Designing a minibinder for a Barstar family protein

How does a small helical protein fit a surface where opposite charges lie close together? This site, on a Barstar family protein from a Geminicoccaceae bacterium, has an arginine-rich helix, a group of aspartates, and a loop between them containing histidine, phenylalanine and glycines. Binding takes water away from such groups, a cost that new contacts must repay.

Target sequence: MSGWPRVARLDGRQRTKAAVMRKLRRDLRLPRHFGGNLDALFDSLTTDVGGPVRVSWHVTKGAAAGLGDDLAPLRRTMEEAAAERPDLEVAIRG

Starting binder, 92 residues: SRARELAREALRAVDALERFVDREARAGGAGDPEAAEDERMRLGGELDKLLRRLKRVVPRERIQAHKRRLGPDLSLDEAIRIQREFHEALLA

Backbone model:
Amino acid sequence: MSGWPRVARLDGRQRTKAAVMRKLRRDLRLPRHFGGNLDALFDSLTTDVGGPVRVSWHVTKGAAAGLGDDLAPLRRTMEEAAAERPDLEVAIRG
Amino acid sequence: SRARELAREALRAVDALERFVDREARAGGAGDPEAAEDERMRLGGELDKLLRRLKRVVPRERIQAHKRRLGPDLSLDEAIRIQREFHEALLA
Repeated sequence: MSGWPRVARLDGRQRTKAAVMRKLRRDLRLPRHFGGNLDALFDSLTTDVGGPVRVSWHVTKGAAAGLGDDLAPLRRTMEEAAAERPDLEVAIRG
Repeated sequence: SRARELAREALRAVDALERFVDREARAGGAGDPEAAEDERMRLGGELDKLLRRLKRVVPRERIQAHKRRLGPDLSLDEAIRIQREFHEALLA
């Protein structure tokens, strides 16, 4: 229940959807069976990860360019997950 | 039936994931770790897609019980076993 908060930091080095998913899985210790897709991300953030959880994402111009059309759905998925649970904070800059 | 067809597809996907895990274990981590993680996630994602299709033809409570057994702290081997057990039961 209580414990160290889980923190994921995305910082511009993640320029593909796969890289974002790897970083999230590693930093948040998502399940080993995590499937690396948006539905799996939503489910893991809302159900599988105990709180509190923080995601800090500095979206650099390079990362935005590399992600392209994947950026908005990733951002939206994390924001929707945060709306489902008050102990998940998502801070996205850039 | 449709549920059994999907379960057979899922068991093939479970077999593929298990073979991948076994190959990685025998290789002792010699390959590219990011590519291996991506492939493992892709294989797990195939099971996710099949489960979404199964939701339309399998009772909701069975799907929910399966998802509860697939808890967040399982080893990959435990997750593979649970996946196999679920899909084999659908063939019965």

All structures and binding effects here are computed, not measured, and may be mistaken. Each mutant is made from and compared with the template, the best design up to that point. Mutations are always in the binder.

1. What does L70R do in a binder loop, where L70 makes a backbone hydrogen bond with target H33? Result: Predicted binding is greatly reduced, and the template stays. The mutant has no reliable placement on the target. Arginine could make the same backbone bond, so the lost bond alone explains little; the long, charged side chain may disturb the loop.

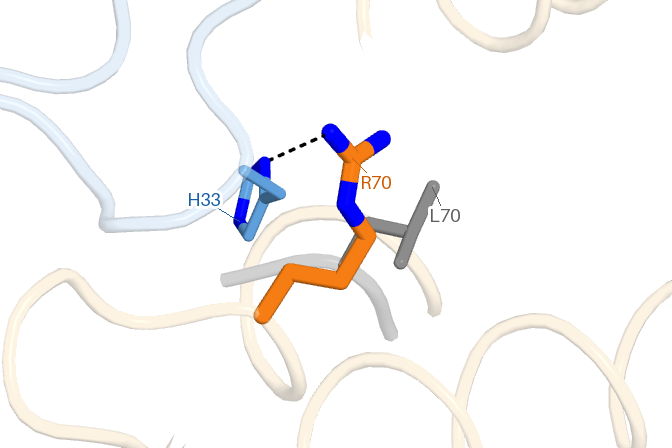
L70R near target H33, with the old side chain gray, the new one orange and the target's residues blue. Here and below, any dashes link polar atoms that lie close in one sampled model; some don't hold up in repeat predictions, and the text doesn't count them.

2. Binder D48, in helix 2, hydrogen-bonds to target N37. What follows from lengthening it with D48E? Result: The modelled interaction gets weaker, so aspartate is kept. E48 bonds to the backbone of target G35 instead. Binder R52 gains packing on target D39, while binder P72 loses its contact with the target's own D48. The shorter acid probably has the reach that suits N37.

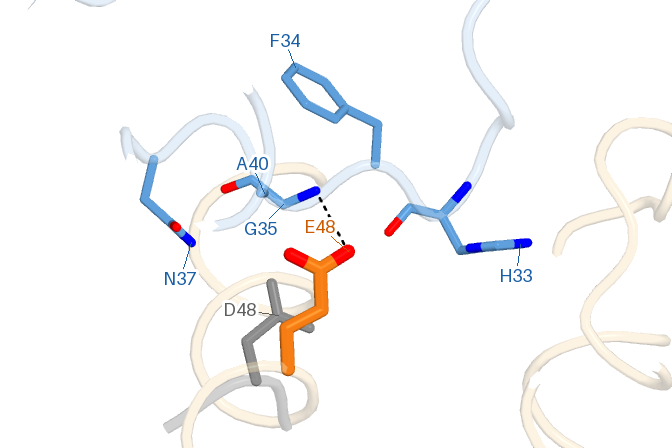
D48E with target H33, F34, G35, N37 and A40.

3. Binder M41, in helix 2, rests against target M21, R22, F34 and G36. How does M41L, another hydrophobic side chain, compare? Result: It is expected to reduce affinity sharply and is dropped. No convincing complex emerges. Leucine is shorter and branched, and may not follow a surface that flexible methionine can.

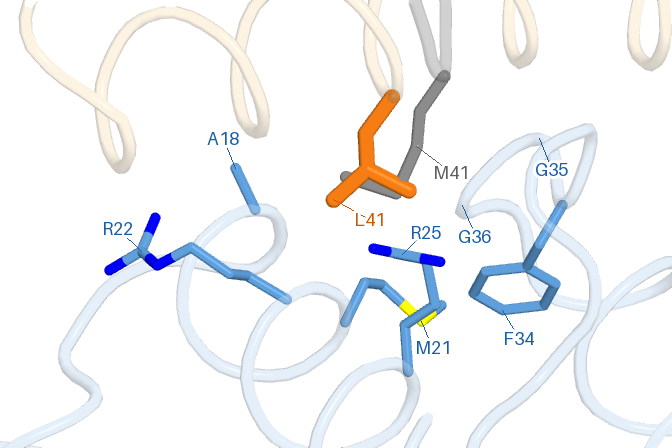
M41L among target M21, R22, F34, G36 and their neighbors.

4. Binder E34, in helix 2, lies against target R22 and forms a salt bridge with it. What happens on shortening it with E34D? Result: Predicted binding is greatly improved, and this mutant becomes the template. D34 keeps the packing and salt bridge with R22 and also pairs with target R26. The shorter side chain seems to hold its carboxylate where the arginines can share it.

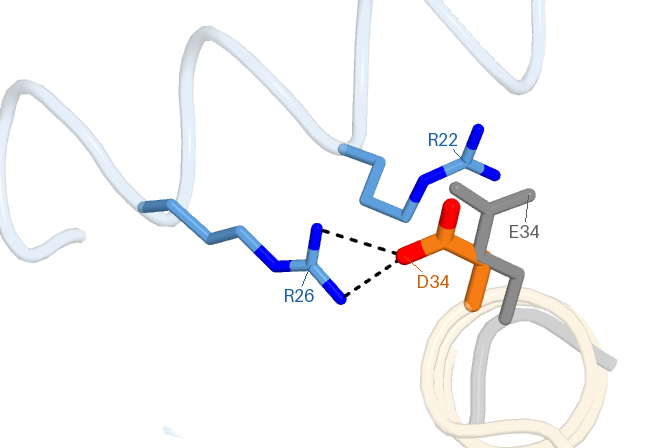
E34D beside target R22 and R26.

5. In helix 3, binder K67 forms a salt bridge with target D43. What is the effect of K67R, which keeps the charge? Result: The modelled interaction weakens, and lysine stays. R67 still pairs with D43, and binder L76 gains packing on target H33. These contacts do not explain the decline.

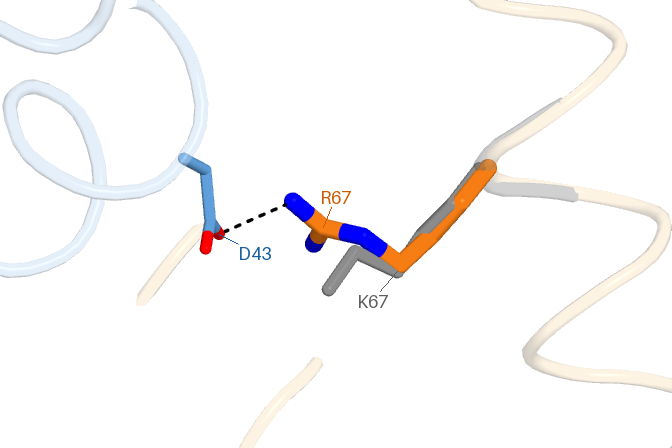
K67R beside target D43.

6. How does the small, polar side chain of M41S fare where methionine meets target M21, R22, F34 and G36? Result: Predicted binding falls steeply, and the template is unchanged. The binder's position becomes uncertain. Serine probably leaves the patch unfilled, which, together with the leucine result, suggests a need for length as well as nonpolar character.

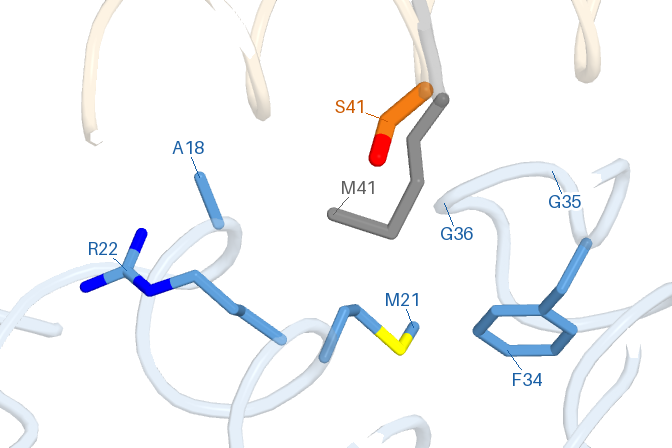
M41S with target M21, R22, F34, G36 and nearby residues.

7. Binder P72, in the loop after helix 3, sits against target D48. What does P72V change? Result: A large reduction in affinity is expected, so proline remains. V72 still touches target D48 and adds target P31, while binder D38 gains packing on target R22. The added contacts do not account for the loss; proline's rigid backbone may help shape the loop.

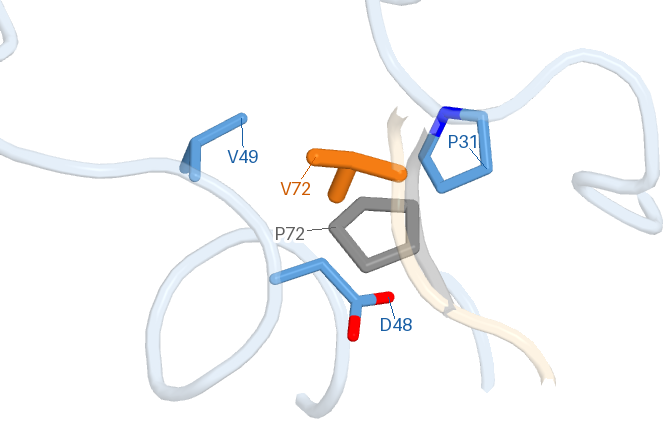
P72V near target P31, D48 and V49.

8. Binder R40, in helix 2, only grazes target R32. What comes of reversing its charge with R40E? Result: The modelled interaction gets much weaker, and the mutation is discarded. E40 forms salt bridges with target R25 and R32, and binder D38, L70 and P72 gain packing on target R22, H33 and P31, respectively. However, binder D48 loses its hydrogen bond to target N37, binder E37 its packing on target R26, and binder P72 its contact with target D48. The new charge pairs may pull the binder out of its earlier fit.

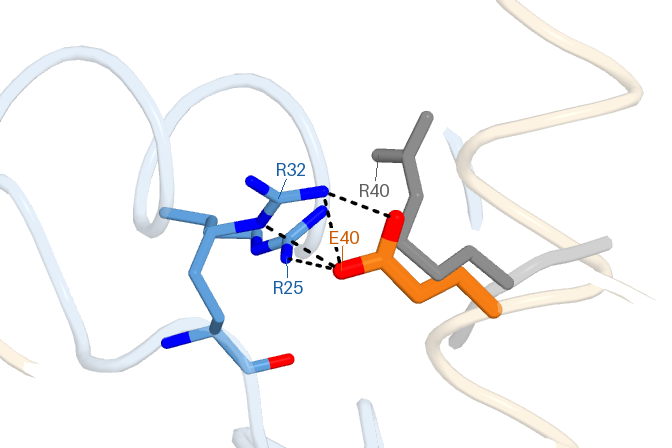
R40E with target R25 and R32.

9. Binder D34 packs against target R22 and pairs with R22 and R26. What does the aromatic ring of D34Y do here? Result: Predicted binding is severely reduced, so D34 is retained. No dependable binding arrangement is found. Aromatic rings can stack on arginine, but tyrosine gives up the negative charge and may be too bulky.

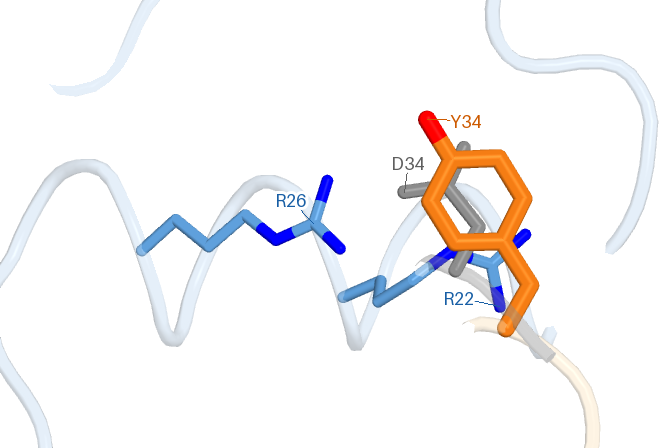
D34Y beside target R22 and R26.

10. M41D puts an acid where methionine contacts target M21, F34, G36 and the positively charged R22. How does it fare? Result: The mutation is expected to reduce affinity greatly and is not kept. Again the complex cannot be placed with confidence. Like leucine and serine, aspartate probably cannot reproduce methionine's fit, and burying its charge would be costly.

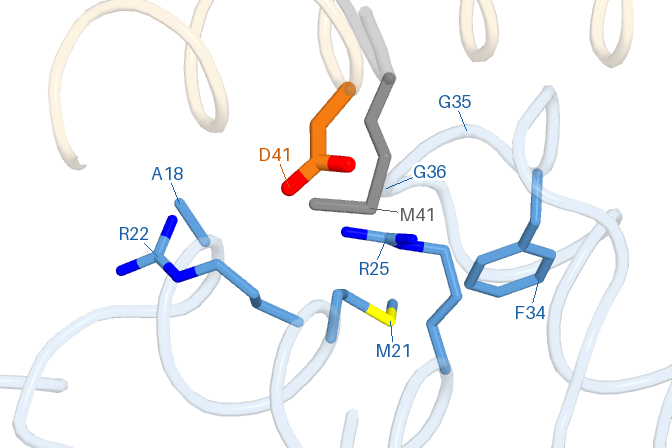
M41D among target M21, R22, R25, F34, G36 and adjacent residues.

11. What about D34F, a ring without a hydroxyl, in place of the aspartate that pairs with target R22 and R26? Result: The modelled interaction is far weaker, and the template stands. This mutant also lacks a trustworthy bound position. The shared outcome with tyrosine points to lost charge, added bulk or both.

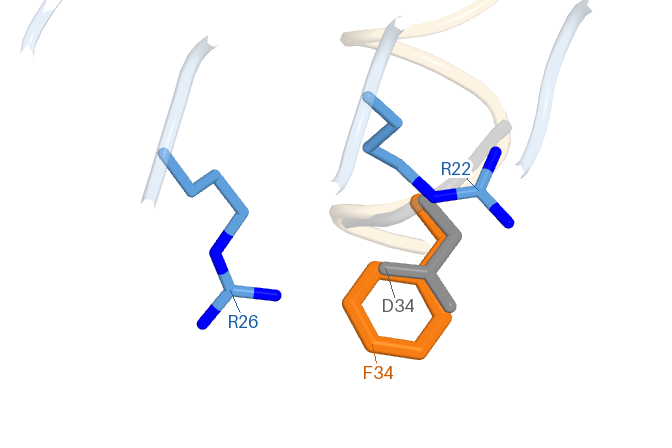
D34F beside target R22 and R26.

12. Binder G71, in the loop, makes a backbone hydrogen bond with target H33. What does adding a methyl group through G71A do? Result: Predicted binding is essentially unchanged, and glycine stays. A71 keeps the bond, so the loop appears to have room for a methyl without profiting from it.

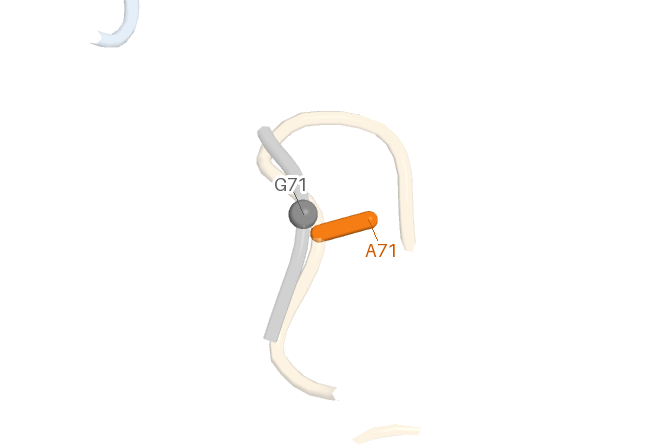
Close-up of G71A, with no target residue near enough to be drawn.

13. Binder G44, in helix 2, makes only glancing contact with target G35. What happens when G44N gives it a side chain? Result: The mutation is expected to enhance affinity, and it joins E34D in the new template. N44 packs against target H33. Its neutral amide probably fills spare room beside the target loop without bringing a charge into it.

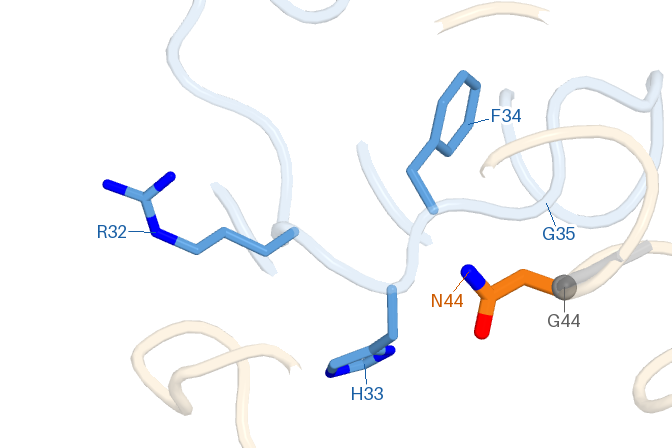
G44N alongside target R32, H33, F34 and G35.

14. Binder L74, in the loop, just brushes target R32 and H33. What is the effect of trimming it with L74A? Result: The modelled interaction stays about the same, and leucine is retained. A74 remains marginal to those residues, while binder L70 gains packing on H33. The leucine at 74 apparently contributes little.

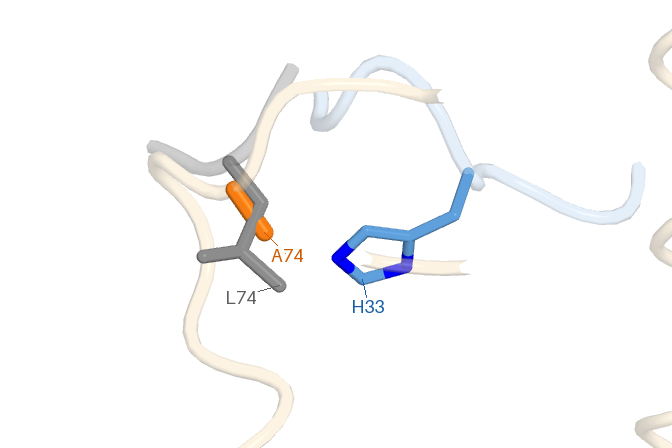
L74A near target H33.

15. Binder N44 rests on target H33. How does N44D, similar in shape but charged, compare? Result: Predicted binding is much reduced, so asparagine stays. D44 still packs on H33, but the hydrogen bonds from binder D48 to target N37 and binder G71 to H33 disappear, as does binder E37's packing on target R26. Binder R40 approaches the like-charged target R25. New contacts of binder M41 with target G35, and binder R52 with the target D39 backbone, evidently fail to compensate. A charge here seems to unsettle the wider interface.

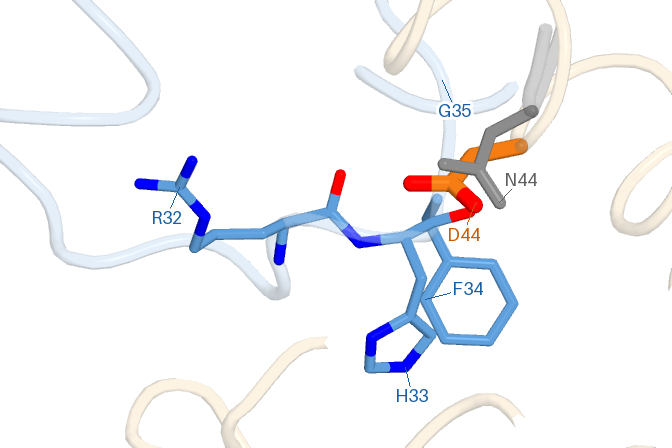
N44D alongside target R32, H33, F34 and G35.

16. What does the long, positive side chain of L74R do where leucine lightly touches target R32 and H33? Result: Affinity is expected to be about the same, and the template is kept. R74 hardly engages either residue. As alanine also makes little difference, this position probably lies at the fringe of the interface.

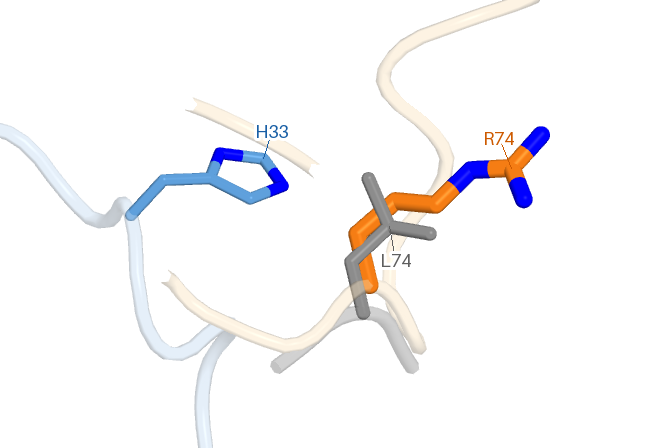
L74R near target H33.

The best design overall carries E34D and G44N. Its predicted binding is greatly improved over the start, and its interface is modelled with confidence.

Final binder: SRARELAREALRAVDALERFVDREARAGGAGDPDAAEDERMRLNGELDKLLRRLKRVVPRERIQAHKRRLGPDLSLDEAIRIQREFHEALLA

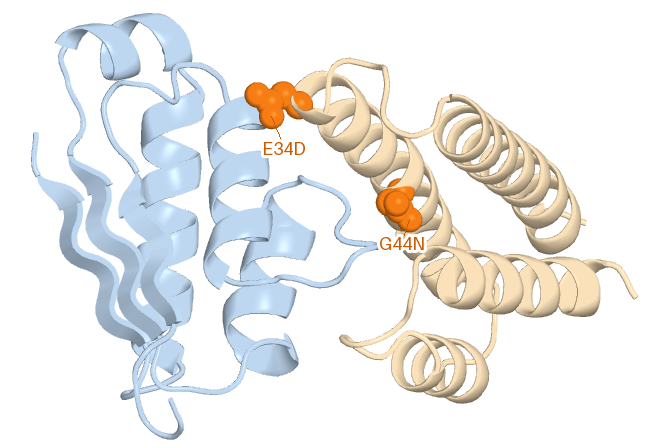
The whole final complex, with the target pale blue, the binder pale orange and the side chains changed by E34D and G44N as orange spheres.

What does this target want from a binder? The predictions favor acids on helix 2 facing target R22, R25 and R26: a short aspartate at 34, alongside the untested E37 and D38. They favor methionine at 41 against target M21, R22, F34 and G36, and neutral asparagine at 44 against target H33. Binder D48 supplies a hydrogen bond to target N37, while binder R52 and K67 meet target D39 and D43. The binder's loop does best with L70 and P72 retained, and its G71 backbone joins L76 and A79 of helix 4 in contacting target H33. Alanine is tolerated at 71, and alanine or arginine at 74.

The predictions argue against aromatic rings at 34, shorter substitutes at 41, acids at 40 or 44, arginine at 70 and valine at 72. Even the conservative D48E and K67R reduce predicted binding, so matching the target's charges appears to help only when length and shape fit too.